The target here is a toxin from Actinomycetota bacteria, possibly just one domain of the full protein. The site in play takes in a stretch of helix, several strands and the loops beside them, and the binder is a 119-residue nanobody.

Target sequence: MLERITVHPRITRRHPDIQAADVEPAWRSAIAVRRRNYDPPEYYAAAGADSHGRLLEMVGVELDDGSLLIFHAMRLTDKMAQELQVRREST

Starting nanobody: EVQLVESGGGVVQPGGSLRLSCAASGSIPRILLMAWYRQAPGKQRELVALITNGGDRLSADSVKGRFTISRVNAKDTVYLQMNSLRPEDTALYYCYMKSTRGGEHSTYWGQGTLVTVSS

Predicted starting complex, target first:
């Protein structure tokens, strides 16, 4: 049984080139994930590739019902890469 | 079905170099990225480096400046140039591919190639 993922609609409003259909698969096979906090609700930062091959950064929160709400997604930045202990290379 | 085959692993002294290669074969769907992961005994598998279909690259902070992922001649083959090797780089190195077919994502792993760095 797969864990339920909800993608917050503000993502597309903020980033019209990013759709929920891009975000969920990027999270499910994320290339890096880091837990941000130990106390509930649990927040996670992640990076993953969408169906266009774009590297996305994402933030999700585990809700009381056990589902994951992804409320932030955009093209991966150096700041998030640093948080995930990876480095974007220029060439 | 897709098969990933790694090669180039071996035993090398600290400060040495190795070049790993990974070839994808079979009925390959559209490749989104290829990557190298590694797993040392008693540790979790970790990302080492990746390259996307658009040529964007990431590498782990732990290998910063020492390892370079590259792609030559075809998008279905990648290399990992490993320089200034350290004993802590000792691990089983896995090739990884993420692909898409009609919006469905698939992931593939190689069997791994062993790298041992010891004096």
């Amino acid at each position: 049984m797969l864990e339920r993922i909800t993608v917050h609609p503000r993502i597309t409003r903020r980033h019209p080139d990013i759709q929920a259909a891009d975000v969920e698969p990027a999270w499910r096979s994320a290339i890096a994930v880091r837990r941000r906090n130990y106390d509930p609700p649990e927040y996670y930062a992640a990076a993953g590739a969408d169906s266009h091959g774009r590297l996305l950064e994402m933030v999700g929160v585990e809700l009381d019902d056990g589902s994951l709400l992804i409320f932030h997604a955009m093209r991966l930045t150096d700041k998030m890469a640093q948080e995930l202990q990876v480095r974007r290379e220029s060439t | 079905e897709v098969q990933l085959v790694e090669s180039g692993g071996g035993v090398v002294q600290p400060g040495g170099s190795l070049r790993l290669s990974c070839a994808a074969s079979g009925s390959i769907p559209r490749i989104l990225l290829m990557a190298w992961y590694r797993q040392a005994p008693g540790k979790q598998r970790e990302l080492v480096a990746l390259i996307t279909n658009g040529g964007d690259r990431l590498s782990a902070d732990s290998v910063k400046g020492r390892f370079t992922i590259s792609r030559v001649n075809a998008k279905d083959t990648v290399y990992l140039q490993m320089n200034s090797l350290r004993p802590e780089d000792t691990a089983l190195y896995y090739c990884y591919m993420k692909s898409t077919r009609g919006g469905e994502h698939s992931t593939y792993w190689g069997q791994g190639t062993l790298v041992t760095v010891s004096s």

Residues are numbered straight along each chain, not by an antibody numbering scheme. Every structure and every effect on binding described here comes from computation, not experiment.

On the target, the site includes helix residues P25 and S29, strand residues I31 and L55, the loop holding S51 and H52, and the run from Q85 to E89. The nanobody's CDR1 meets that loop, its CDR2 lies along the run, and its CDR3 reaches the helix. Each mutant makes one swap in the nanobody and is compared with the best design so far.

With L58->I in CDR2, the modelled complex seems far more loosely bound, so leucine stays. Leucine rests against the target's L55, L76 and R88. Isoleucine keeps L55 but trades the other two for V86. Elsewhere, nanobody R57 gains a hydrogen bond while framework Y37 loses its bond to the backbone of target I31. The two side chains are equally large and greasy, so the likely problem is shape: isoleucine branches closer to the backbone.

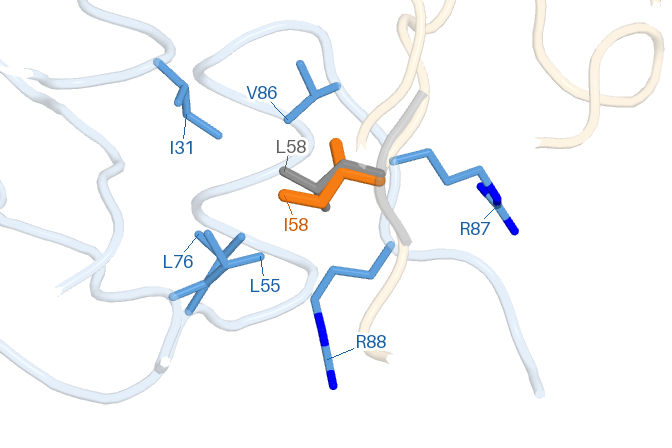
L58->I, with the old side chain in gray, the new one in orange, and target residues including L55, L76, V86 and R88 in blue. Here and below, any dashes link polar atoms that lie close in one sampled model; a bond that most other predictions lack is treated as absent in the text.

The S59->G variant shows better predicted binding and becomes the best design so far. This CDR2 serine makes a backbone-to-backbone hydrogen bond with target R87 and another hydrogen bond to target E89. Glycine keeps only the first. Losing a contact doesn't explain a gain, though glycine's flexibility may let the two backbones settle together more comfortably.

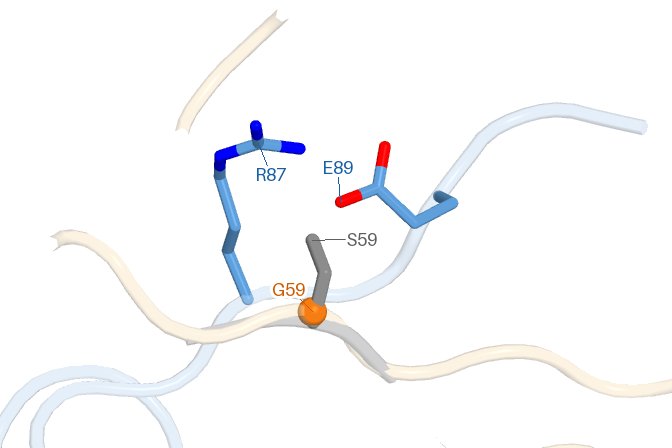
S59->G beside the target's R87 and E89.

N53->A, also in CDR2, is flagged for a predicted loss of affinity and is dropped. Asparagine hydrogen-bonds to the backbone of target H52, while alanine makes no lasting contact. A lone methyl group may offer too little to a loop with exposed polar backbone.

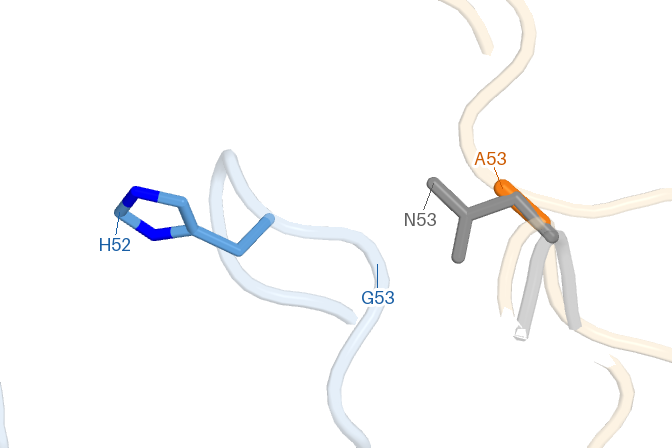
N53->A near the target's H52 and G53.

With R30->Y in CDR1, the modelled complex seems more loosely bound, so arginine stays. Its long, flexible side chain suits reaching a backbone oxygen, and it hydrogen-bonds to the backbone of target S51. The stiffer tyrosine finds no steady partner. Nanobody H105 picks up a hydrogen bond to S51, apparently without making up the difference.

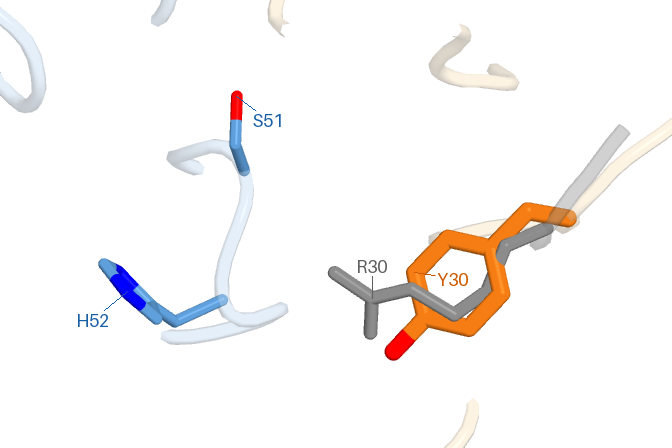
R30->Y near the target's S51 and H52.

The D56->E variant shows better predicted binding and is carried forward alongside G59. Aspartate at this CDR2 position has no consistent contact with the target. Glutamate has the same charge and one more methylene, and it both lies against target L55 and forms a salt bridge with target R88. Reach is the likely reason for the gain.

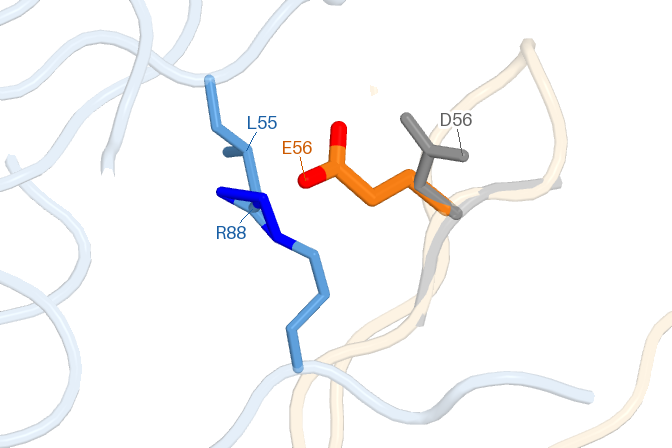
D56->E with the target's L55 and R88.

E104->P in CDR3 comes with a predicted drop in affinity and is set aside. Glutamate has no steady contact here, and proline only grazes target P25. The losses are elsewhere: nanobody R30 gives up its bond to target S51, and nanobody H105 leaves target D50. Proline restricts the backbone, so it may shift the loop that positions its neighbor.

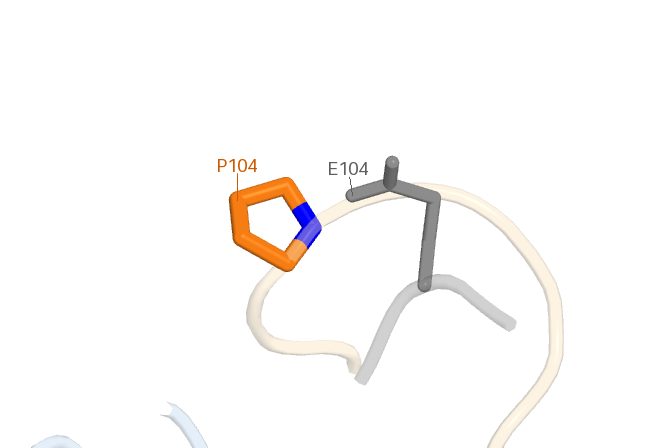
E104->P, with the old binder laid onto the new pose and no target residue close enough to draw.

With N53->T, the modelled complex seems about as tightly bound as before, and the swap is not kept. Threonine loses asparagine's hydrogen bond and merely brushes the target's H52 and G53, while nanobody R57 stops leaning on target E89. So that hydrogen bond looks dispensable, and its loss alone can't account for the alanine result.

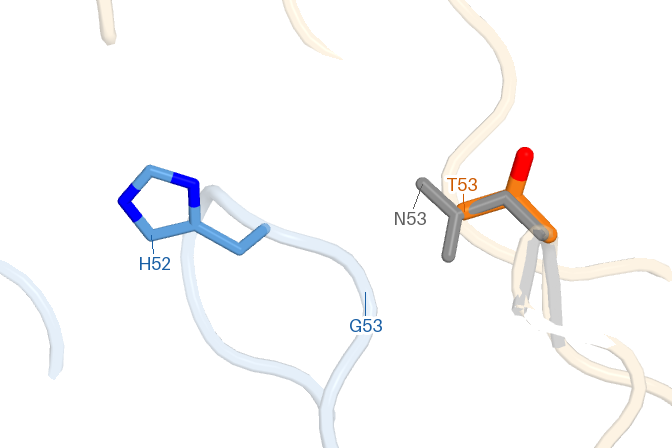
N53->T next to the target's H52 and G53.

The Y96->H variant shows poorer predicted binding, so tyrosine stays. At the base of CDR3, tyrosine only skims target S29, and histidine has no regular contact. Nanobody K98 and H105 gain hydrogen bonds, but across CDR1 and CDR2, L32, N53 and R57 lose contacts with target G53, H52 and E89, respectively. The larger ring may help support the binding surface as a whole.

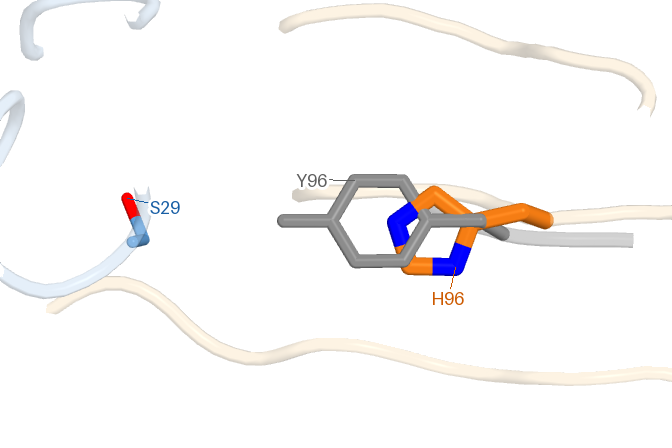
Y96->H near the target's S29.

N53->S registers as a predicted wash for affinity, and asparagine remains. Like threonine, serine gives up the hydrogen bond and just grazes the target's H52 and G53. Meanwhile, nanobody L33 comes to rest on target I31. Both hydroxyl side chains do better relative to asparagine than alanine does, which hints that polarity matters more here than one particular bond.

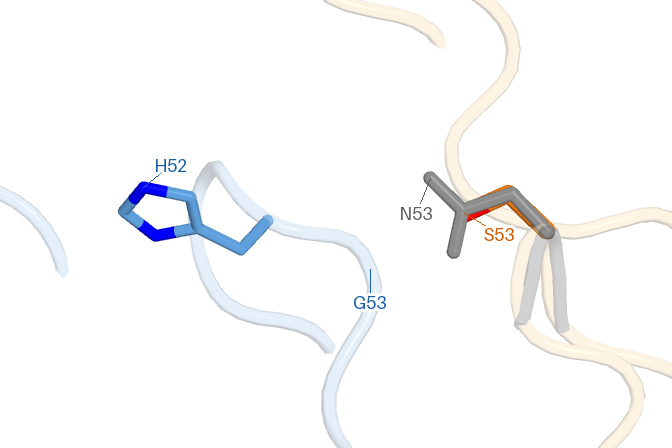
N53->S with the target's H52 and G53.

With G59->K, the modelled complex seems roughly as tightly bound, so glycine stays. Lysine keeps the backbone bond to target R87, lies against both R87 and E89, and forms a salt bridge with E89. Those extra contacts bring no clear benefit, perhaps because pinning down a flexible, well-hydrated lysine costs about as much as it returns.

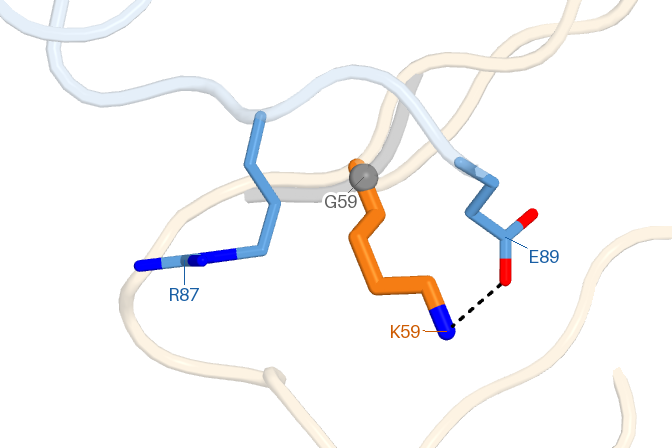
G59->K beside the target's R87 and E89.

The K98->Q variant shows better predicted binding and joins E56 and G59 in the best design so far. In CDR3, lysine hydrogen-bonds to the backbones of target P25 and A49, and both bonds to and presses against target S29. Glutamine makes just one hydrogen bond, to the backbone of S29. Around it, nanobody L33 settles on target I31 and nanobody H105 bonds to the backbone of P25, while H105 slips off target D50 and nanobody R57 eases away from target E89. Lysine has no salt bridge here, so a neutral amide may be cheaper to bury.

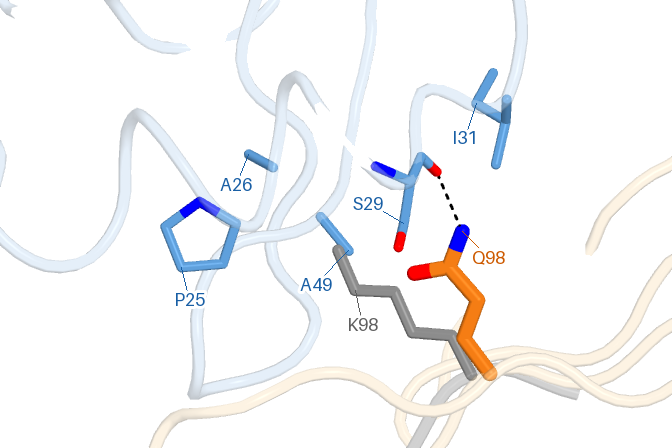
K98->Q among the target's P25, A26, S29, I31 and A49.

L50->P, at the start of CDR2, is flagged for a predicted loss of affinity and is discarded. Leucine spans the target's I31 and L55, while proline reaches only I31. Nanobody L47, R57 and L58 add contacts, but nanobody L32, N53 and H105 each lose one. Proline probably covers too little of this hydrophobic patch, and it may also distort its own strand.

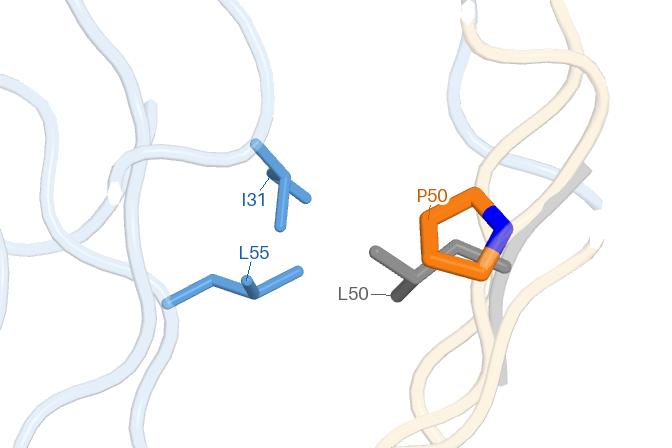
L50->P with the target's I31 and L55.

With N53->S, now on the design carrying Q98, the modelled complex again seems about as tightly bound, and asparagine is retained. Serine once more replaces the backbone hydrogen bond with a light touch on the target's H52 and G53. The position's tolerance for serine holds in both backgrounds.

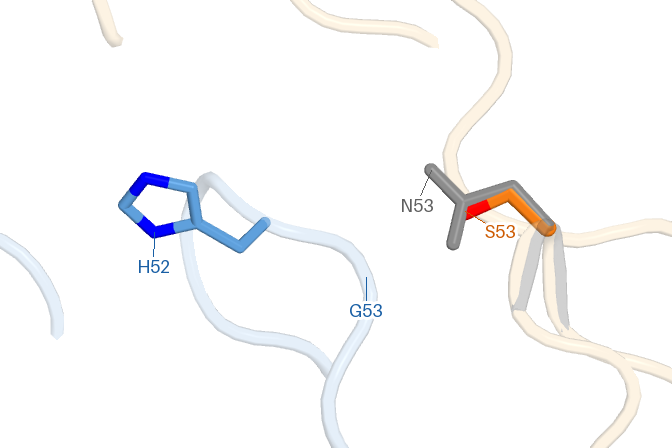
N53->S in the design carrying Q98, near the target's H52 and G53.

The G59->D variant shows poorer predicted binding, so glycine stays. The backbone bond to target R87 survives, but aspartate puts a negative charge close to target E89. Nanobody L32, L33 and N53 lose contacts, while nanobody R57 and H105 gain some. Repulsion is a plausible cause, since lysine, with the opposite charge, is tolerated in the same spot.

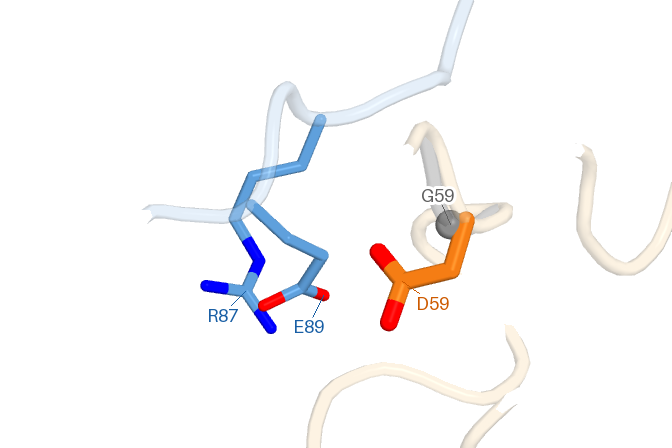
G59->D beside the target's R87 and E89.

R57->Y in CDR2 brings a predicted drop in affinity and is left behind. Both residues pair their backbone with that of target E89, and tyrosine adds a contact with target T91. However, nanobody L32 and N53 lose contacts with the target's H52 and G53 loop, nanobody H105 changes partners, and nanobody L58 picks up target V86. The ring may nudge the pose, or the positive charge near E89 may be missed; the contacts don't settle which.

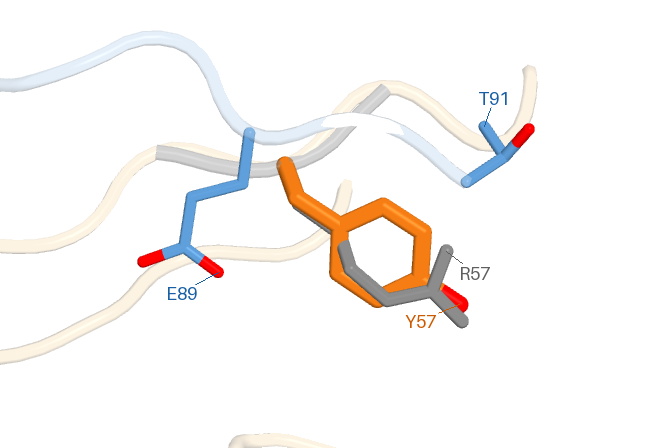
R57->Y with the target's E89 and T91.

With T100->N in CDR3, the modelled complex seems about as tightly bound, and threonine stays. Each of these small polar residues only skims target S51, which fits a position at the rim of the interface with little riding on it.

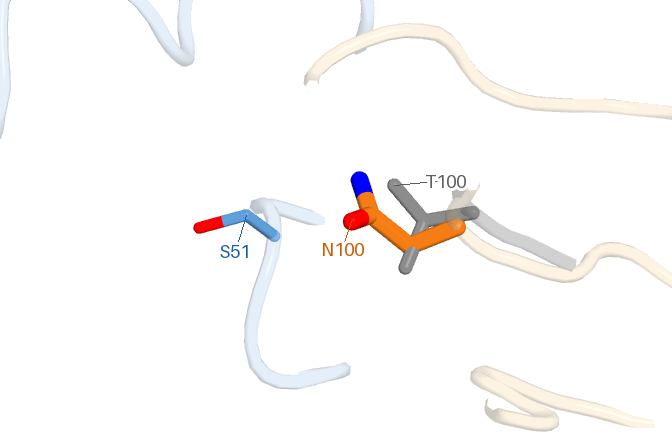
T100->N near the target's S51.

The L33->Y variant shows much poorer predicted binding and is not kept. This CDR1 leucine sits on target I31, and tyrosine touches both I31 and target A49. Nanobody R57 and L58 also gain contacts, but nanobody Y37 and N53 lose their hydrogen bonds to the target's backbone, and nanobody L32 comes off target G53. The ring is probably too bulky for the space and pushes its neighbors out of place.

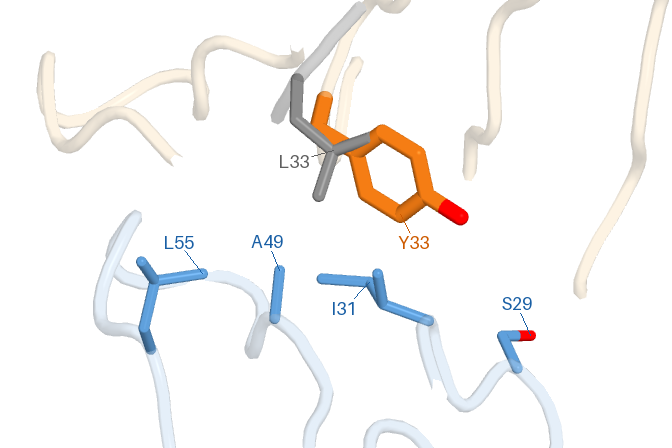
L33->Y among the target's S29, I31, A49 and L55.

The best design overall is S59->G + D56->E + K98->Q. It is predicted to bind far better than the starting nanobody, and its interface is modelled with confidence.

Final nanobody: EVQLVESGGGVVQPGGSLRLSCAASGSIPRILLMAWYRQAPGKQRELVALITNGGERLGADSVKGRFTISRVNAKDTVYLQMNSLRPEDTALYYCYMQSTRGGEHSTYWGQGTLVTVSS

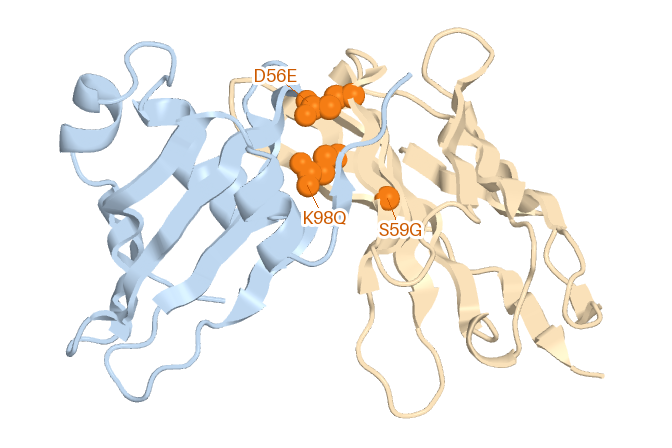
The whole final complex, with the target in pale blue, the nanobody in pale orange and the changed positions as orange spheres.

So what does this target want? The predictions favor a binder that pairs its backbone with the target's Q85, R87 and E89, here through nanobody positions 61, 59 and 57. Along that run, they prefer arginine to tyrosine at 57 and glycine or lysine at 59, and they favor a glutamate at 56 that can reach target R88. Over the target's hydrophobic I31, L55 and L76, they favor leucines at nanobody positions 33, 50 and 58.

Around the target's S51 and H52, the predictions favor arginine at nanobody position 30 and a small polar residue at 53, whether asparagine, serine or threonine. At the helix, they favor a neutral glutamine at nanobody position 98 facing target S29, with nanobody H105 against target P25 and tyrosine kept at 96.

On the binder side, the predictions argue against aspartate at 59, next to target E89, and against proline at 50 or 104. They argue most strongly against a bulky ring at 33 or an early-branching side chain at 58, where the fit of the hydrophobic patch appears to leave little room for change.